Substitutions in a minibinder against an FHA domain-containing protein

The target is an FHA domain-containing protein from Nostocales.

Target sequence: MNNLILEWQEKPIGRIKTQKICDIDSSKHPGSTRLGRSPDLCDIVFPWDEKISRLHAEIFFNSEQNSFYLRKLPEGRRPAIVDGKIVMDDEAPLREGSKITLAETEIKVVEVFLTLTSAKARRILNVVATWAKAALRNFLFLFRQVDNY

Starting binder sequence: SPEEKMRELREKVARLKEDAVEIFEMLQRLRRSDAEDLEKAIKKLIRRFFAFQRNVERAEEMLEEIKEEEAEEQ

Predicted starting complex, target first:
Amino acid sequence: MNNLILEWQEKPIGRIKTQKICDIDSSKHPGSTRLGRSPDLCDIVFPWDEKISRLHAEIFFNSEQNSFYLRKLPEGRRPAIVDGKIVMDDEAPLREGSKITLAETEIKVVEVFLTLTSAKARRILNVVATWAKAALRNFLFLFRQVDNY
Amino acid sequence: SPEEKMRELREKVARLKEDAVEIFEMLQRLRRSDAEDLEKAIKKLIRRFFAFQRNVERAEEMLEEIKEEEAEEQ
């Protein structure tokens, strides 16, 4: 299970709010967490910022890149900004310390917890098997030299 | 003395043989399994593999040192 923790300030007197996002949690749109002004359309809601679109952006997990990403949704009229990069028709990766800006609201990625995928685990094991064959050959040469000495 | 160092080297090689068997058994088990905690097991395997590699290199160096000492004594 992959996790990402967001932090932002609500309202002018604002509490610091934190929210955990998991890649397997249920949401209003399967496979993503949606951000915007509308409580009906979004999983994380920013009702104080009128410049945020009702359905503005989404965060999703990309299993091939083993990372969380943010993209702007077509319904959003304004861009999203991730680490100073304008996100309109593309996606941006989210890392620990990343800053997301929607209109006038800033959201910080505080922590990212990633688990090893089965496919990546398989690739690592294949690499280790290759290393093990070479290492065994080297050890057997050493063993024979010591045994014969 | 070279004889004492050689005795120590033989003991190290015997332990390395046991380590090699354990590492290959771990690798084969993981390759066949849908094991829970796969991430933890893979980290352990990798750590043990690199330790094994370093210890083999150290043993090779020790053997070369023994050879040099015996050559100098003759």

All structures and binding effects described here are predicted by computation, and none is measured.

1. Q: The starting binder is our first incumbent, the design to beat. Its R31, in helix 1, rests against target L125. Do you think R31Q pushes affinity up or down? A: Up, by prediction, and this design becomes the incumbent. The backbone of Q31 hydrogen-bonds to target R122. Removing a positive charge near that arginine may also ease repulsion.

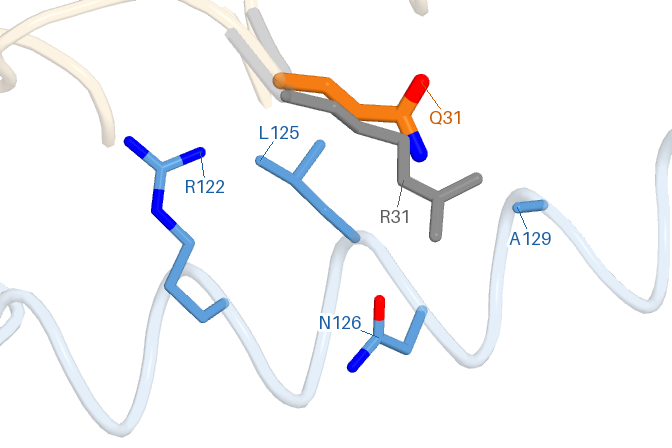
R31Q, with the old side chain in gray, the new one in orange, and target R122, L125, N126 and A129 in blue. Only one of the repeated predictions is pictured each time, with dashes for its possible hydrogen bonds; the discussion ignores those that don't recur across predictions.

2. Q: Binder L63, in helix 2, lies against target Q145. Would L63K bind any differently from the incumbent? A: Yes, it is predicted to bind more weakly, so L63 stays. The lysine hydrogen-bonds to the backbone of target L142 and touches F143. Although helix 1 gains contacts, including a salt bridge to target D147, binder M6 loses target V146, and binder I66 and K67 stop packing against target Y149. A charge among these largely nonpolar neighbours probably unsettles the fit.

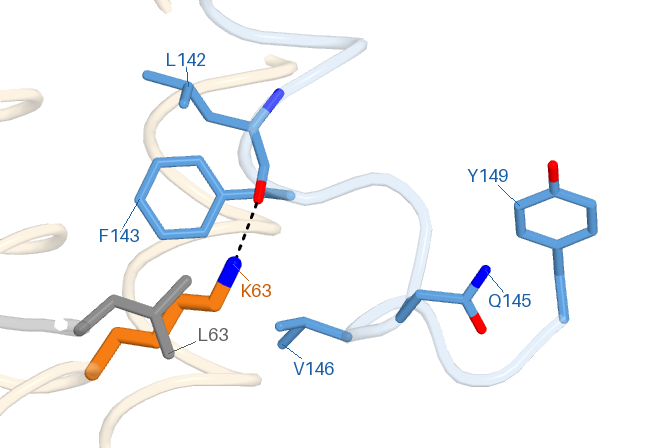
L63K beside target L142, F143, Q145, V146 and Y149.

3. Q: Binder V56, in helix 2, touches target F139. Does V56L compromise recognition of the target? A: No, predicted recognition improves, and V56L joins R31Q in the incumbent. Leucine keeps target F139 and also reaches N138 and L142, while binder L63 gains contact with L142 too. The longer side chain likely fills space that valine leaves empty.

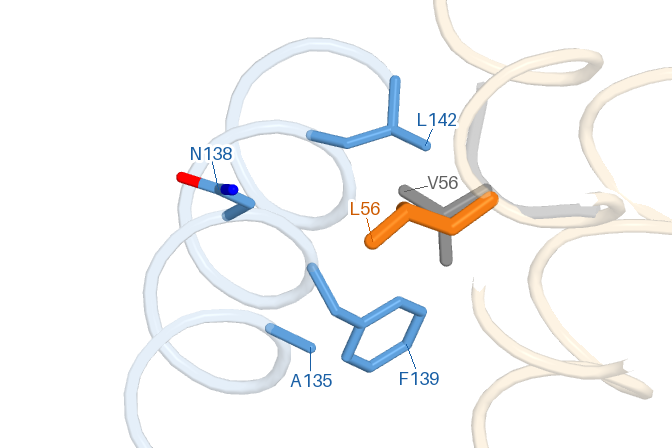
V56L with target A135, N138, F139 and L142.

4. Q: Binder P2, at the start of helix 1, has no lasting contact with the target. What is your call on P2I: keep, cut or indifferent? A: Indifferent; computed binding is flat, and the incumbent stands. Isoleucine finds no partner either, which may be why it matters little. Some packing against target V146 and Y149 disappears elsewhere without evident cost.

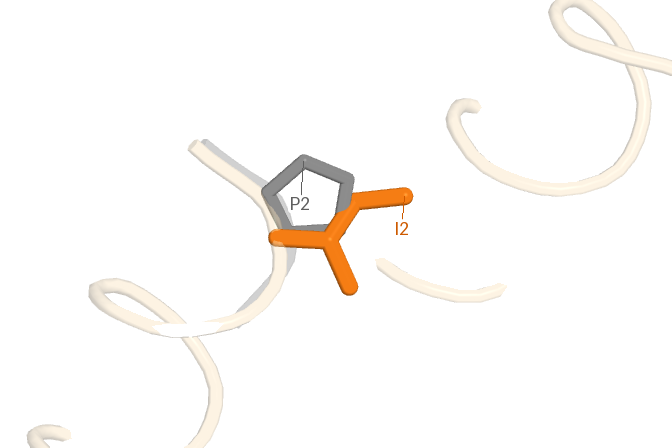
P2I, with no target residue near enough to draw.

5. Q: Binder D34 sits in a loop and does not steadily touch the target. Is the D34E design a poorer binder than the incumbent? A: Yes, it is predicted to be poorer, and it is dropped. Glutamate keeps the charge and likewise makes no lasting contact, so the contacts do not explain this result.

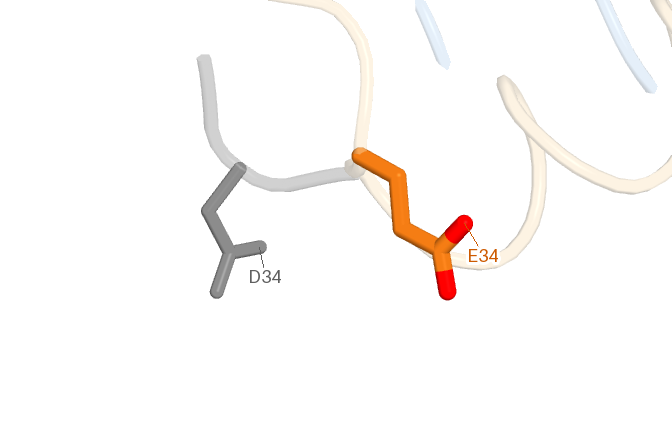
D34E, with the old binder laid onto the new pose and no target residue close enough to show.

6. Q: Binder L16, in helix 1, leans on target F139. In your view, does L16F raise or lower affinity? A: It lowers modelled affinity, so L16 remains. The new ring still meets target F139, but binder V13 loses target V146, and binder F24 loses target A132 and L136. Helix 2 picks up target F113 and L114. The extra bulk may lever helix 1 out of its close fit.

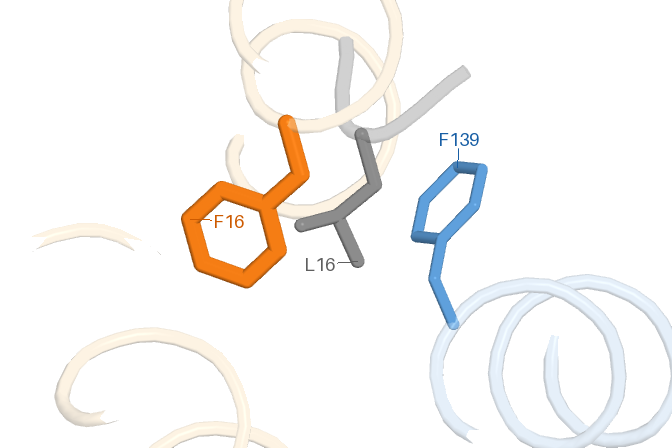
L16F next to target F139.

7. Q: Binder A20 in helix 1 and Q74 at the chain's end lack steady target contacts, while L38 in helix 2 touches target A121. Would A20I, L38Q and Q74N together change binding? A: Yes, predicted binding is stronger, and all three enter the incumbent. I20 reaches target L136, Q38 only grazes target A121, and N74 stays free. Binder F24 also gains target K133. The added nonpolar packing at position 20 is a plausible cause, but no design isolates it.

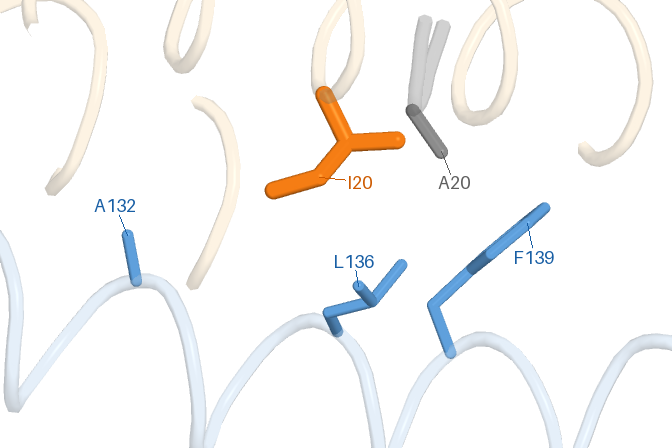
A20I with target A132, L136 and F139.

8. Q: Along helix 2, binder L56 touches target N138, F139 and L142, binder E60 touches L142, and binder L63 touches L142 and Q145. Do L56Y, E60L and L63M together compromise recognition? A: No, modelled recognition is essentially unaffected, and the incumbent holds. Y56 keeps the same partners and hydrogen-bonds to the backbone of target N138, L60 stays on target L142, and M63 moves to target Y149. Binder F49 loses target A132, and binder K67 loses its hydrogen bond to target Q145. Gains and losses may cancel.

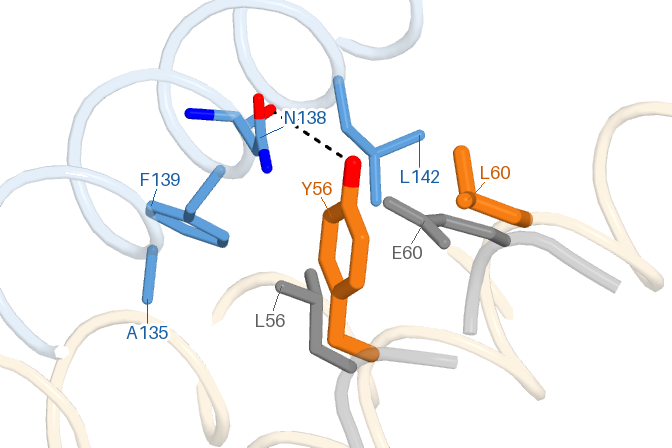
L56Y and E60L with target A135, N138, F139 and L142.

9. Q: Binder I20 meets target L136, binder S33 lies free in a loop, and binder F49 in helix 2 covers target W131, A132 and A135. Keep, cut or indifferent for I20L, S33G and F49L together? A: Indifferent; predicted binding is level, and none is carried forward. L20 touches target L136 and F139, G33 stays free, and L49 keeps target W131 and A132 but loses A135. Elsewhere, new contacts with target W131 perhaps offset lost ones with L125 and K133.

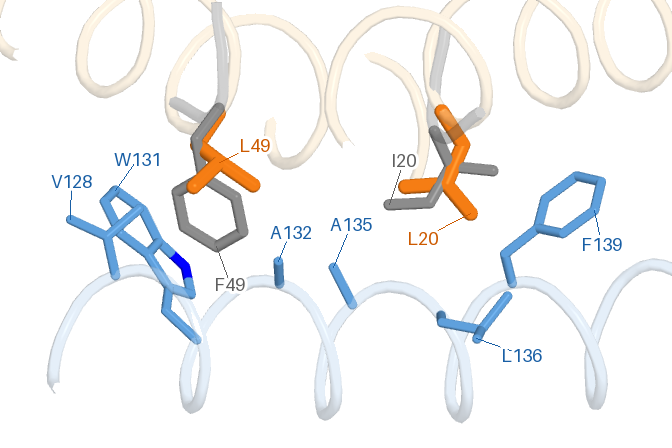
F49L and I20L among target V128, W131, A132, A135, L136 and F139.

10. Q: Binder L56 nestles against target N138, F139 and L142. Is the L56F design a poorer binder than the incumbent? A: No, it is computed to be equivalent, and L56 stays. Phenylalanine touches the same residues, with small shifts elsewhere. This position seems to reward a longer reach than valine's, while bulk beyond leucine's adds nothing clear.

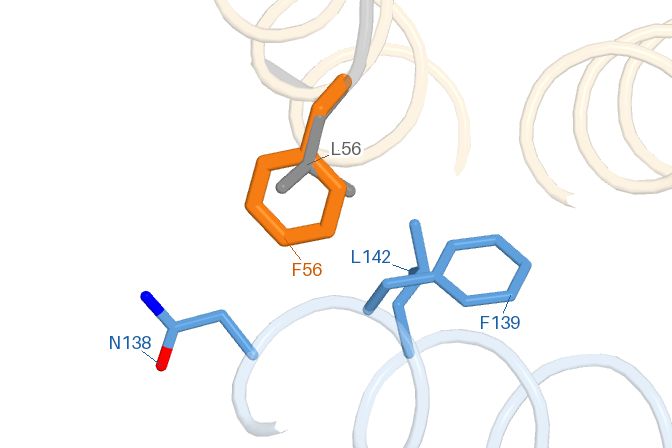
L56F by target N138, F139 and L142, with the old binder laid onto the new pose.

11. Q: Binder E39, early in helix 2, rests on target L116. Which way would you say E39D moves affinity? A: Neither way, the prediction suggests, so the incumbent is unchanged. Aspartate still touches target L116 and adds a hydrogen bond to its backbone. Such a bond may gain little if it merely replaces one to water.

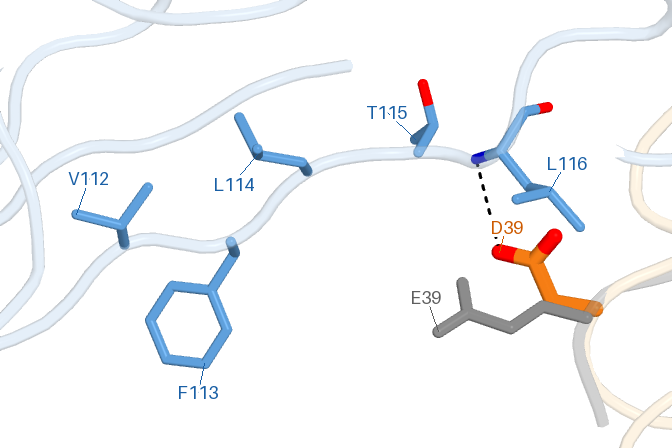
E39D alongside target V112, F113, L114, T115 and L116.

12. Q: Binder F49 lies across target W131, A132 and A135. Would F49L on its own bind any differently from the incumbent? A: No, essentially no differently in the model, and F49 is retained. Leucine again holds target W131 and A132 without A135, while binder L27 and Q31 slip off target L125. An aromatic ring appears to be optional here.

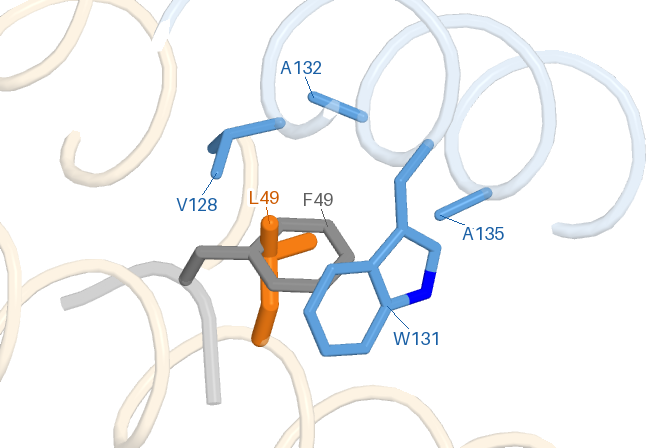
F49L with target V128, W131, A132 and A135.

13. Q: Binder E70, late in helix 2, lies against target Y149 and hydrogen-bonds to it. Does E70M compromise recognition? A: No, predicted recognition is about the same, and the incumbent stays. Methionine makes no steady contact, and some other contacts with target V146 and Y149 fade too. Y149 is the last residue of the target sequence and may be too mobile for this hydrogen bond to be worth much.

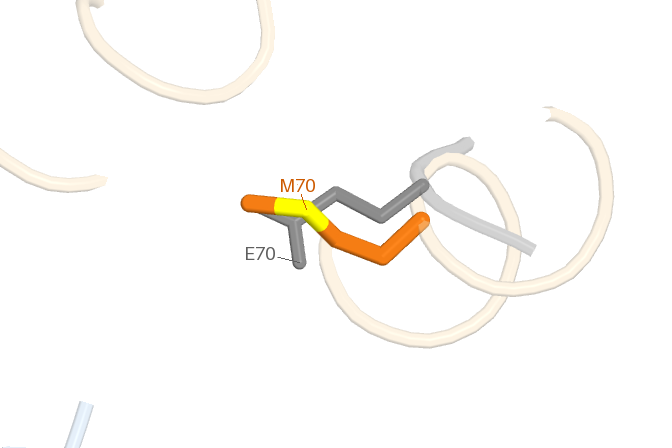
E70M, with the old binder overlaid on the new pose and no target residue within drawing range.

14. Q: Consider binder F49 again, with its ring on target W131, A132 and A135. What is your call on F49Y: keep, cut or indifferent? A: Indifferent; expected binding is flat, and the substitution is not adopted. Tyrosine retains only target W131. Phenylalanine, leucine and tyrosine all share that contact, so it may be the one that counts here.

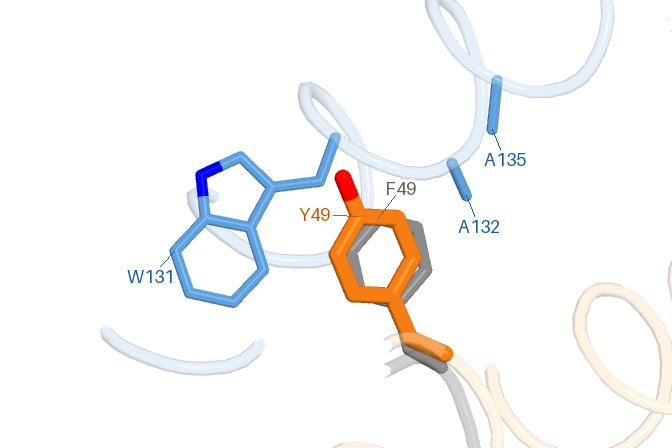
F49Y facing target W131, A132 and A135.

15. Q: Binder K17 in helix 1 touches target F139, binder E39 touches target L116, and binder K43 in helix 2 has no steady partner. Is the design with K17G, E39A and K43A a poorer binder? A: No, it is predicted to be equivalent, and the incumbent remains. G17 scarcely brushes target F139, A39 still meets target L116, and A43 stays clear. The original charged side chains probably contribute little, though opposing effects could be hidden.

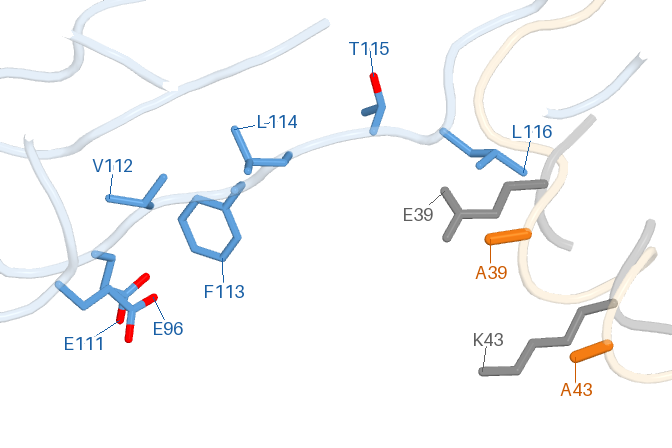
E39A and K43A near target E96 and the stretch from E111 to L116.

16. Q: Binder K67, in helix 2, hydrogen-bonds to target Q145 and lies along Y149. Would you expect K67R to send affinity up or down? A: Neither, it seems from the prediction, so K67 stays. Arginine keeps the bond to target Q145 but leaves Y149, which binder L63 now touches. With charge and hydrogen bond preserved, the two side chains likely do much the same job.

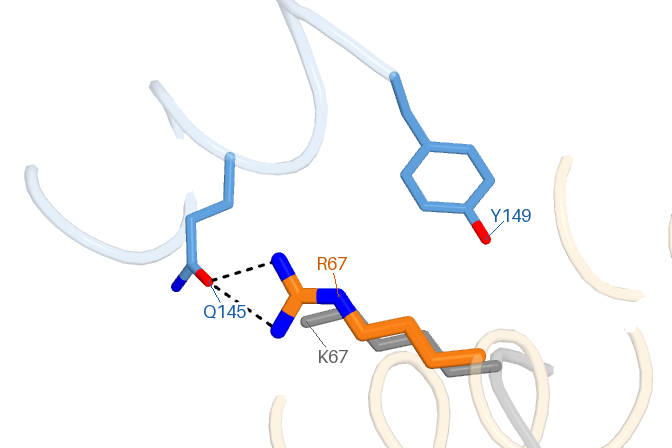
K67R with target Q145 and Y149.

The best overall is design 7, which carries A20I, R31Q, L38Q, V56L and Q74N and is predicted to bind far better than the starting binder, with a confidently modelled interface.

Final binder sequence: SPEEKMRELREKVARLKEDIVEIFEMLQRLQRSDAEDQEKAIKKLIRRFFAFQRNLERAEEMLEEIKEEEAEEN

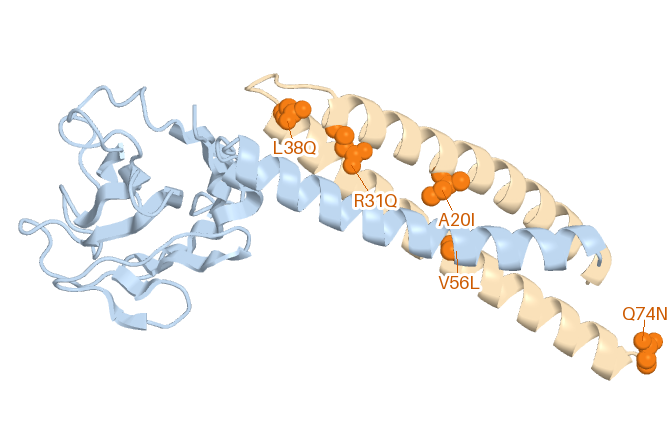
The whole final complex, with the target in pale blue, the binder in pale orange, and side chains that differ from the start as orange spheres.

What does this target want from a binder? The predictions favor a largely nonpolar face laid along the target's helical stretch from A121 to V146. Binder V13, L16, F52 and L56 surround target F139. Binder I20 and F24 cover target L136, binder F49 and F50 meet target W131, and binder L27, L30, I42, L45 and I46 line the patch around target L125 and V128.

On the binder, the predictions favor glutamine over arginine at 31 and a hydrophobic side chain with at least leucine's reach at 56. Isoleucine or leucine appears to suit 20, though both are tested only alongside other substitutions. Position 49 accepts leucine or an aromatic ring, and the substitutions tried at 39, 67 and 70 make little difference. The predictions disfavor phenylalanine at 16, lysine at 63 and, for no evident reason, glutamate at 34. Overall, they point toward filling nonpolar gaps without crowding positions that already fit.